Designing a minibinder against a DUF4325 domain-containing protein

The target is a DUF4325 domain-containing protein from Bacteria candidate phyla.

Target sequence: MENTVKIKKRYLFFRKEAKKILRDIFKIKNEQKNLKNIYLDFLQVAFISRSFSDELLNTINYLESQGVLVDIINLKPNLKKLINRVEKIKEKIQKETGLGVVDK

Starting binder: PDLLEDILRGRFSQESFTRFVDRLPERLERERPGPSALERKKEAFRARVREIVERHGGEISPEAREALANLQEGHEFFIEEAMQ

The two are predicted to dock like this:
């Protein structure tokens, strides 16, 4: 796929690594006028932390708000379970704080 | 280990975490620990991280606390894979 960002690191521990992915995507977006889909290829990734996962989900949500759909491909099943758990935790926190809770 | 002390002092990097995790499968393959030994390794590392946090309490920056948690997550993940 022509709009694919290959993740070159075997392990992803820090939020700043997700923020770098965002910057890499914006470089592609600046080079391609009508970019609407990006694929993140996690084939080489053997582990991700919960803090990275949280920031990655924030990054995906932000890009979708900007009209860019982000799909994660080649993600190992045990890592998919981890991301899903982080996503559920984020949704629970949002629900418990309610809509219209203080702006961040 | 030196990495935990480096984290306390703010002297750590993605490369140091990568080296730590890369060496773990090699060590486990060489030692061939049984299931109870693997569980003890997981618990011992968790206890060491807890001891460090308790001993240094308010002196540990939020960044260092997060780094310790991240390292423990990685260690636990690969220990659990070895138990399977």
């Amino acid at each position: 796929m022509e709009n694919t960002v290959k993740i070159k690191k075997r392990y992803l521990f820090f939020r700043k690594e997700a923020k770098k992915i965002l910057r890499d995507i914006f470089k592609i977006k600046n080079e391609q006028k009508n970019l609407k889909n990006i694929y993140l290829d996690f084939l080489q990734v053997a582990f991700i932390s919960r803090s990275f996962s949280d920031e990655l989900l924030n990054t995906i949500n932000y890009l979708e708000s900007q009209g860019v759909l982000v799909d994660i491909i080649n993600l190992k099943p045990n890592l998919k379970k981890l991301i899903n758990r982080v996503e559920k935790i984020k949704e629970k926190i949002q629900k418990e704080t309610g809509l219209g809770v203080v702006d961040k | 280990p030196d990495l935990l002390e480096d984290i306390l002092r703010g002297r750590f990097s993605q490369e140091s975490f990568t080296r730590f995790v890369d060496r773990l499968p090699e060590r486990l393959e060489r030692e061939r620990p049984g299931p109870s030994a693997l569980e003890r390794k997981k618990e011992a590392f968790r206890a060491r991280v807890r001891e460090i946090v308790e001993r240094h309490g308010g002196e540990i920056s939020p960044e260092a606390r997060e780094a310790l948690a991240n390292l423990q997550e990685g260690h636990e993940f690969f220990i659990e894979e070895a138990m399977q």

All structures and binding effects here are computed predictions that only experiments could confirm.

Problem: In the first round, how does S36G/G74A, in binder helices 3 and 4, compare with the start?

Solution: It is a predicted gain and becomes the current lead. G74 only grazes target F47, whereas A74 rests against it, and position 36 makes no lasting target contact either way. Alanine's methyl group and preference for helices may help, though neither mutation is tested alone.

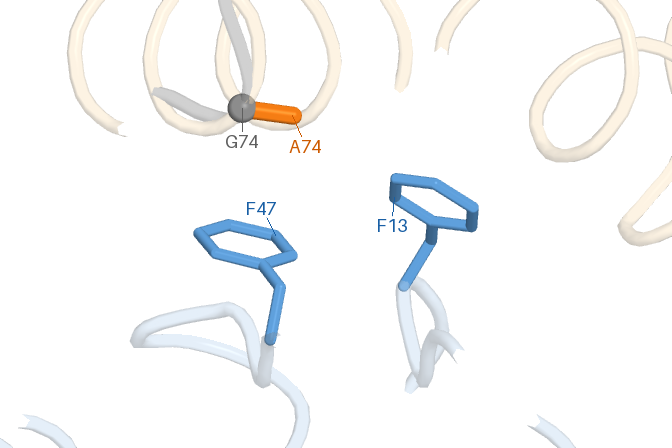
G74A near target F13 and F47, with the old side chain gray, the new one orange and target residues blue. Each close-up shows one of several predicted models, with close polar atoms joined by dashes; the description keeps to bonds found in a majority of the models.

Problem: What does T18L, in helix 2, do to the current lead?

Solution: It is predicted to diminish binding and is dropped. T18 lies against target Y11, but leucine meets target F13 instead. Binder Q14 also loses its hydrogen bonds to the target backbone, which new contacts from helix 4 apparently cannot offset.

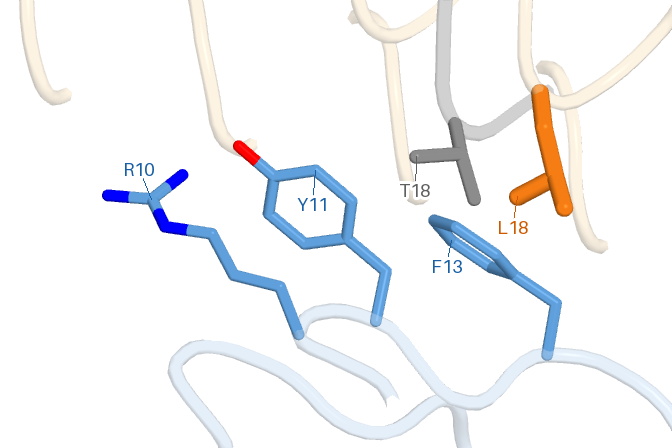
T18L with target R10, Y11 and F13.

Problem: How does D22F/E73R/A74Q, spanning helices 2 and 4, fare?

Solution: The predicted loss is large, so the lead stays. The variant cannot be placed reliably on the target. It removes the salt bridges from D22 to target R10 and from E73 to target R50, and enlarges A74 beside target F47; any of these could contribute.

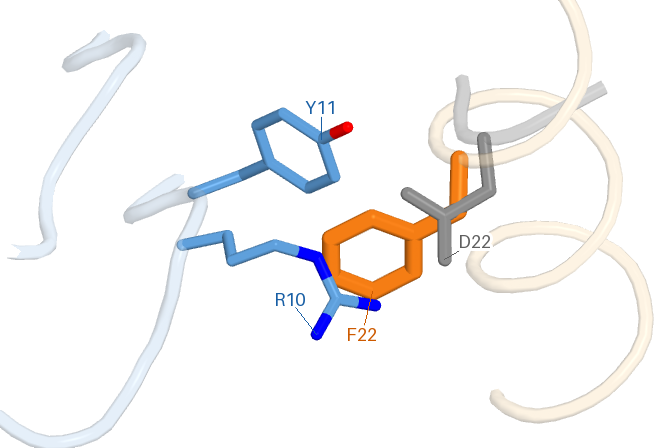
D22F laid onto the earlier design's pose, with target R10 and Y11.

Problem: What follows from E73Y/A74F, both in helix 4?

Solution: This pair is predicted to diminish binding sharply and is discarded. No dependable binding arrangement emerges. Adjacent aromatic rings may crowd target F47 and R50, but that remains an inference.

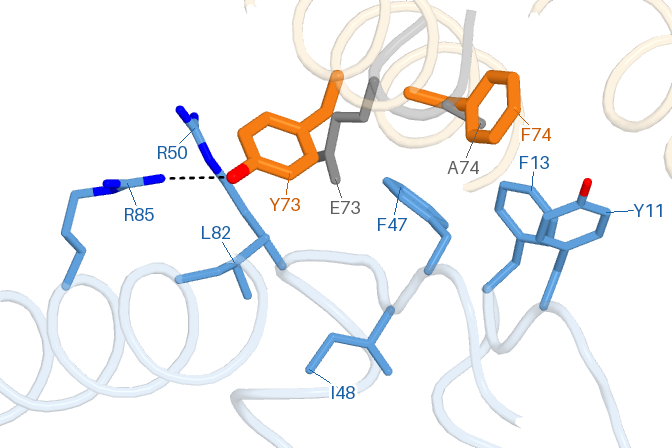
E73Y/A74F with target residues including F47 and R50.

Problem: What is the effect of F78L, also in helix 4?

Solution: A large predicted loss leaves the lead unchanged. F78 nestles against target Y11 and F47, while leucine keeps no lasting contact. Hydrophobicity alone seems insufficient here; the ring's reach and flat face probably matter.

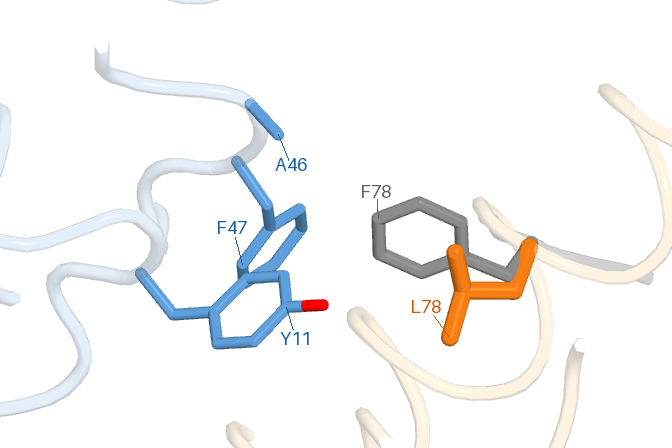
F78L with target Y11, A46 and F47.

Problem: How does Q14H, in helix 2, compare?

Solution: It is predicted to boost binding and becomes the current lead. Histidine retains glutamine's contacts with target K9, F13 and E17 and its hydrogen bond to the Y11 backbone. It gives up target F14 and the bond to the F13 backbone, so the contacts alone do not explain the gain.

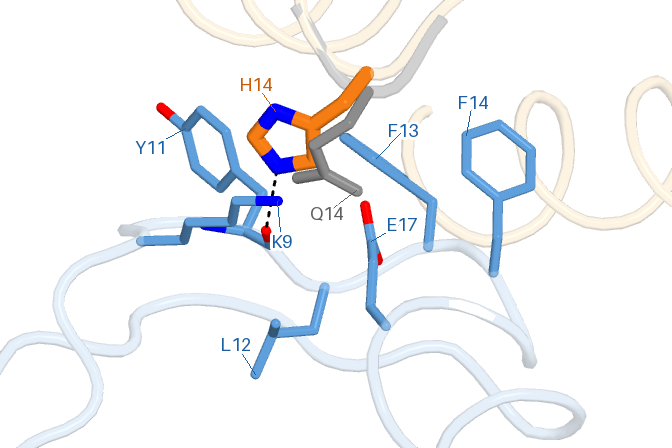
Q14H with target residues including K9, Y11, F13 and E17.

Problem: What happens with V21Y/E66Y, in helices 2 and 4?

Solution: The result is a large predicted loss, and the lead holds. The variant's position on the target is uncertain. Tyrosine may fit poorly where V21 meets target Y11 and F13, and replacing E66 also removes its salt bridge to target R15.

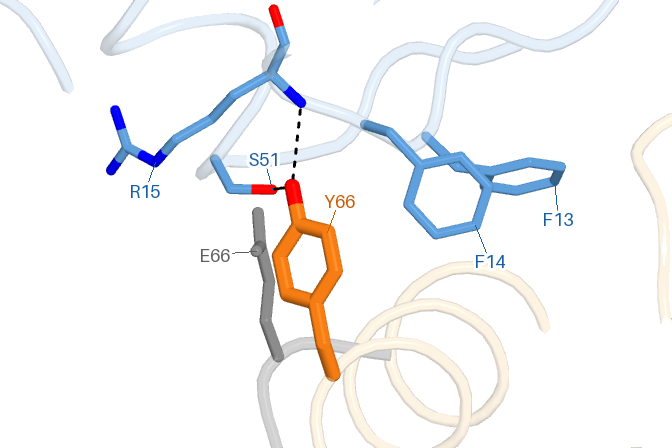
E66Y with target F13, F14, R15 and S51.

Problem: How does V21F/E66S/F78I fare across the same two helices?

Solution: It is predicted to diminish binding greatly and is set aside. F21 still touches target Y11 and F13, but S66 loses glutamate's links to target R15 and S51, and I78 keeps target Y11 without F47. That echoes F78L, though the causes cannot be separated.

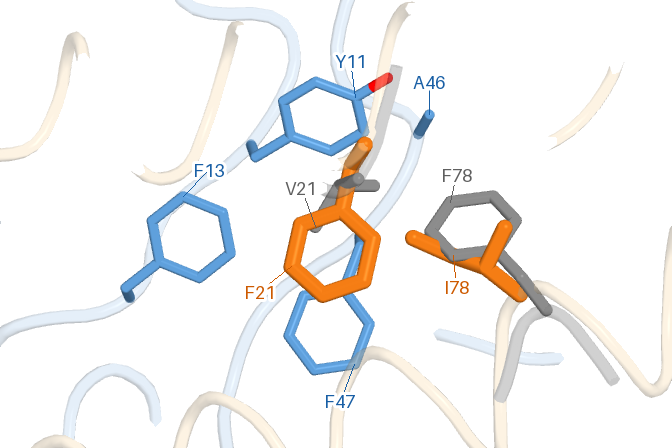
V21F/F78I with target Y11, F13, A46 and F47.

Problem: What does P25L/N70A/E73Q, again in helices 2 and 4, bring?

Solution: It brings a predicted gain, and all three mutations enter the current lead. L25 brushes target Y11, which proline does not engage. A70 exchanges hydrogen bonds with target F13 and S51 for nonpolar contact with F13. Q73 loses the salt bridge to target R50 but still lies against it, keeps the backbone hydrogen bond and adds target F47. Binder F78 also reaches target A46. Better nonpolar fit may outweigh the lost polar bonds, though no single mutation can be credited.

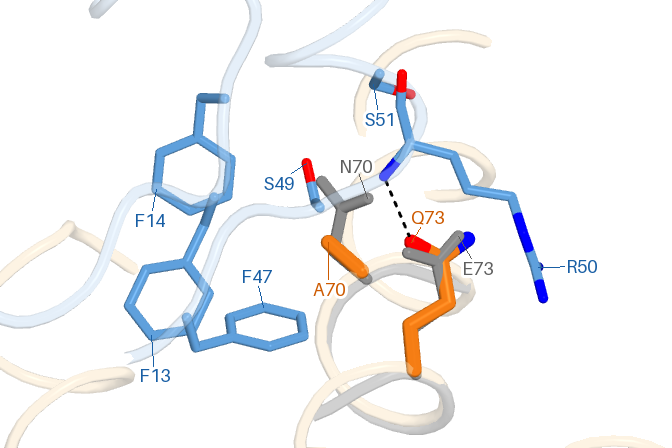
N70A/E73Q with target residues including F13, F47, R50 and S51.

Problem: What does the next round's A67V, in helix 4, do?

Solution: Predicted binding is essentially unchanged, and the lead stays. Valine sits against target F14, which alanine only skims, but binder A70 loses target F13. The effects may cancel.

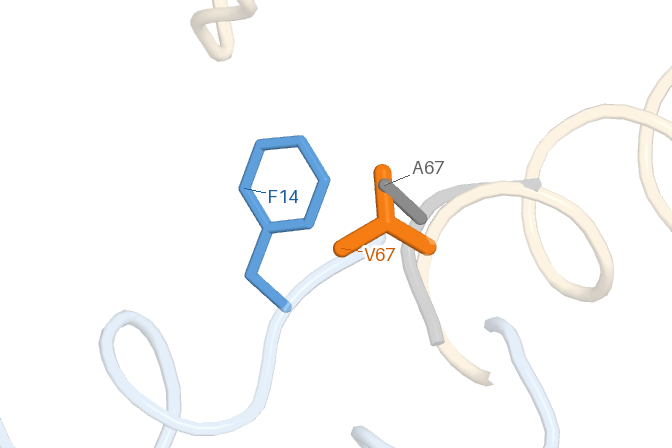
A67V with target F14.

Problem: How does E66H/A67F, in that same helix, compare?

Solution: A large predicted loss rules out adopting it. F67 reaches target F13 and F14, while H66 loses glutamate's now faint contacts with target R15 and S51. These changes do not readily explain so steep a drop.

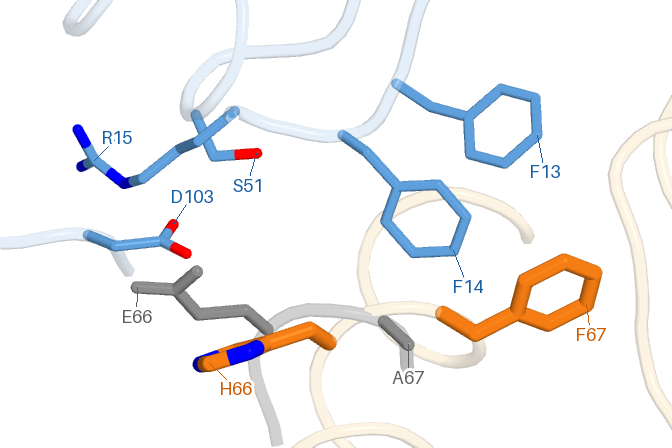
E66H/A67F with target residues including F13, F14, R15 and S51.

Problem: What is the outcome of V21E, in helix 2?

Solution: It is predicted to diminish binding substantially and is dropped. Glutamate gains a salt bridge to target R10 and a hydrogen bond to Y11, but loses valine's contact with target F13. Binder H14 also loses target K9 and F13. The new polar bonds seem to come at the expense of the surrounding fit.

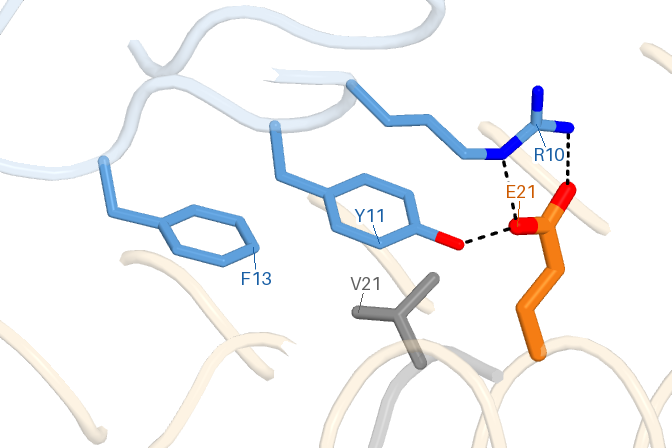
V21E with target R10, Y11 and F13.

Problem: How does L25Y/E66L/A74V, in helices 2 and 4, fare?

Solution: It is a predicted loss, so the lead stands. Y25 loses the light touch on target Y11, and L66 only grazes target S51. V74 adds target F13 to F47, but binder A70 loses F13 and binder F78 loses target A46, suggesting that valine may displace its neighbors.

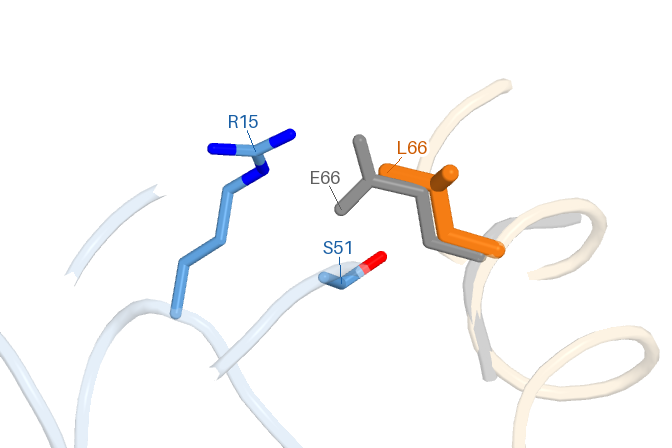
E66L with target R15 and S51.

Problem: What comes of H14K/T18M/Q73W, in those same helices?

Solution: The predicted loss is severe, and none is kept. The complex cannot be modelled with confidence. The replaced residues engage target K9, Y11, F13, E17, F47 and R50, so several parts of the interface are altered together and the cause is unresolved.

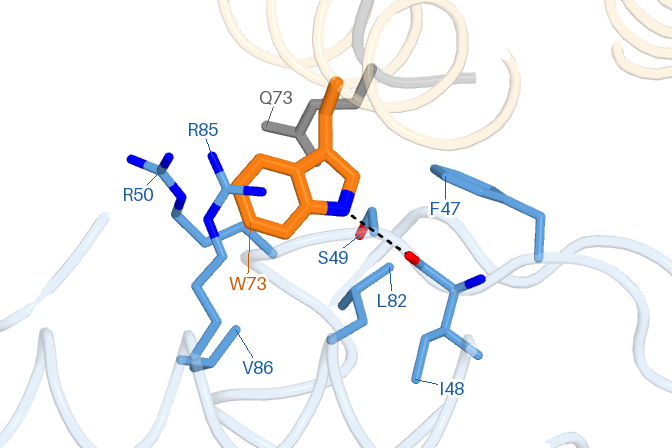
Q73W with target residues including F47, S49 and R50.

Problem: What does A67M, in helix 4, change?

Solution: Its predicted effect is about neutral, and A67 stays. Like valine, methionine improves on alanine's slight contact with target F14 while binder A70 loses target F13, apparently an even trade.

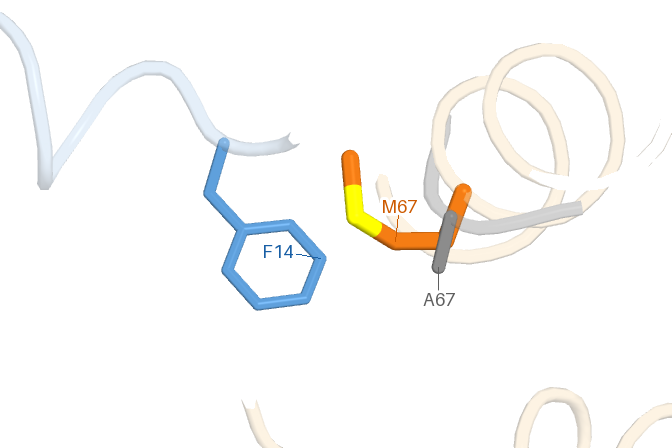
A67M with target F14.

Problem: How does D22I/A74F, in helices 2 and 4, compare?

Solution: It is predicted to diminish binding steeply and is discarded. I22 loses aspartate's salt bridge to target R10 and hydrogen bond to Y11. F74 extends beyond target F47 to Y11 and F13, but binder F78 loses Y11 and binder E81 loses its hydrogen bond to target N78. Lost polar anchoring, crowding or both could be responsible.

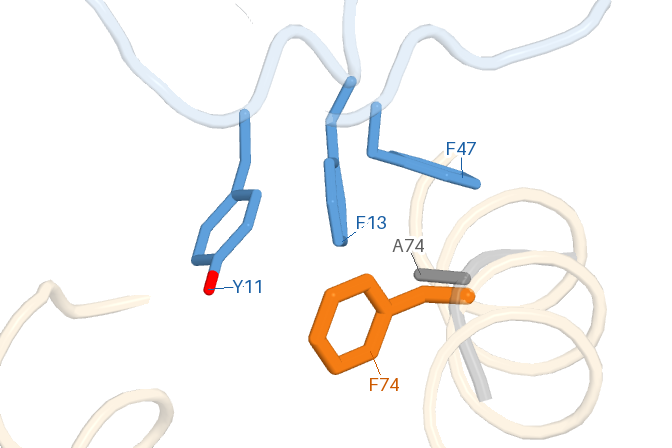
A74F with target Y11, F13 and F47.

Problem: What is the effect of V21H, in helix 2?

Solution: The lead is retained, as this gives a large predicted loss. Histidine hydrogen-bonds to target Y11 but gives up F13, and neighboring contacts shift as they do with V21E. Every replacement tried here is larger than valine, suggesting a preference for a compact nonpolar residue.

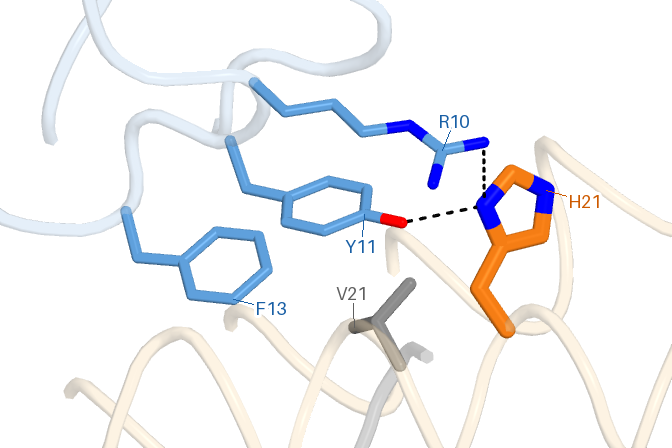
V21H with target R10, Y11 and F13.

Problem: How does P1M/Q73E, at the N-terminus and in helix 4, fare?

Solution: Predicted binding is little changed, so the lead stays. Position 1 has no lasting target contact either way. E73 keeps glutamine's contacts with target F47 and R50 and restores the R50 salt bridge, which appears to add little.

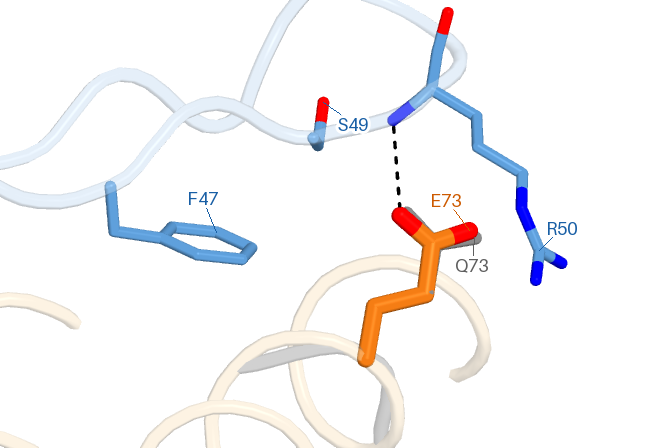
Q73E with target F47, S49 and R50.

The best design carries Q14H/P25L/S36G/N70A/E73Q/G74A and shows a large predicted gain over the start, with a confidently modelled interface.

Final binder: PDLLEDILRGRFSHESFTRFVDRLLERLERERPGPGALERKKEAFRARVREIVERHGGEISPEAREALAALQQAHEFFIEEAMQ

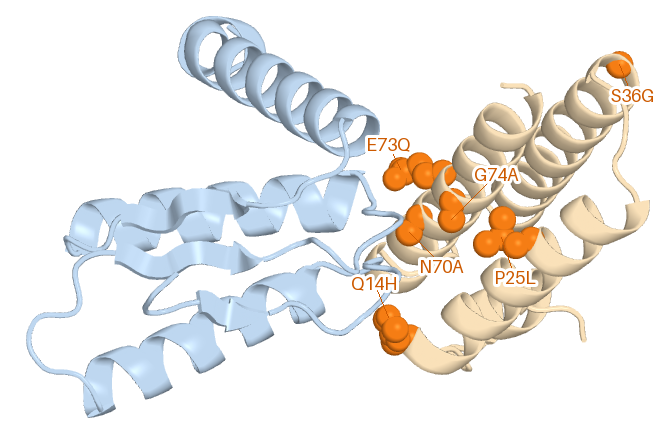
The final complex, with the target pale blue, the binder pale orange and side chains differing from the start as orange spheres.

The predictions favor a close fit of binder helices 2 and 4 around the target's aromatic Y11, F13, F14 and F47. On the binder, they favor compact V21 and T18, a ring at F78, and small alanines at 70 and 74, although the alanines are never tested alone. Binder F12 and F17 cover target F14, and F77 meets target F47, N78 and L79, all without alternatives being tried.

Polar contacts complete the modelled interface: binder H14 bonds to the target Y11 backbone, D22 pairs with target R10, and E81 bonds to target N78. Glutamine or glutamate at binder position 73 suits target R50, and position 67 tolerates alanine, valine or methionine. The predictions disfavor larger or polar residues at 21, leucine at 18 or 78, and the tested combinations that remove D22, replace E66 or add bulk at 73 or 74. An extra contact is worth little when it unsettles those around it.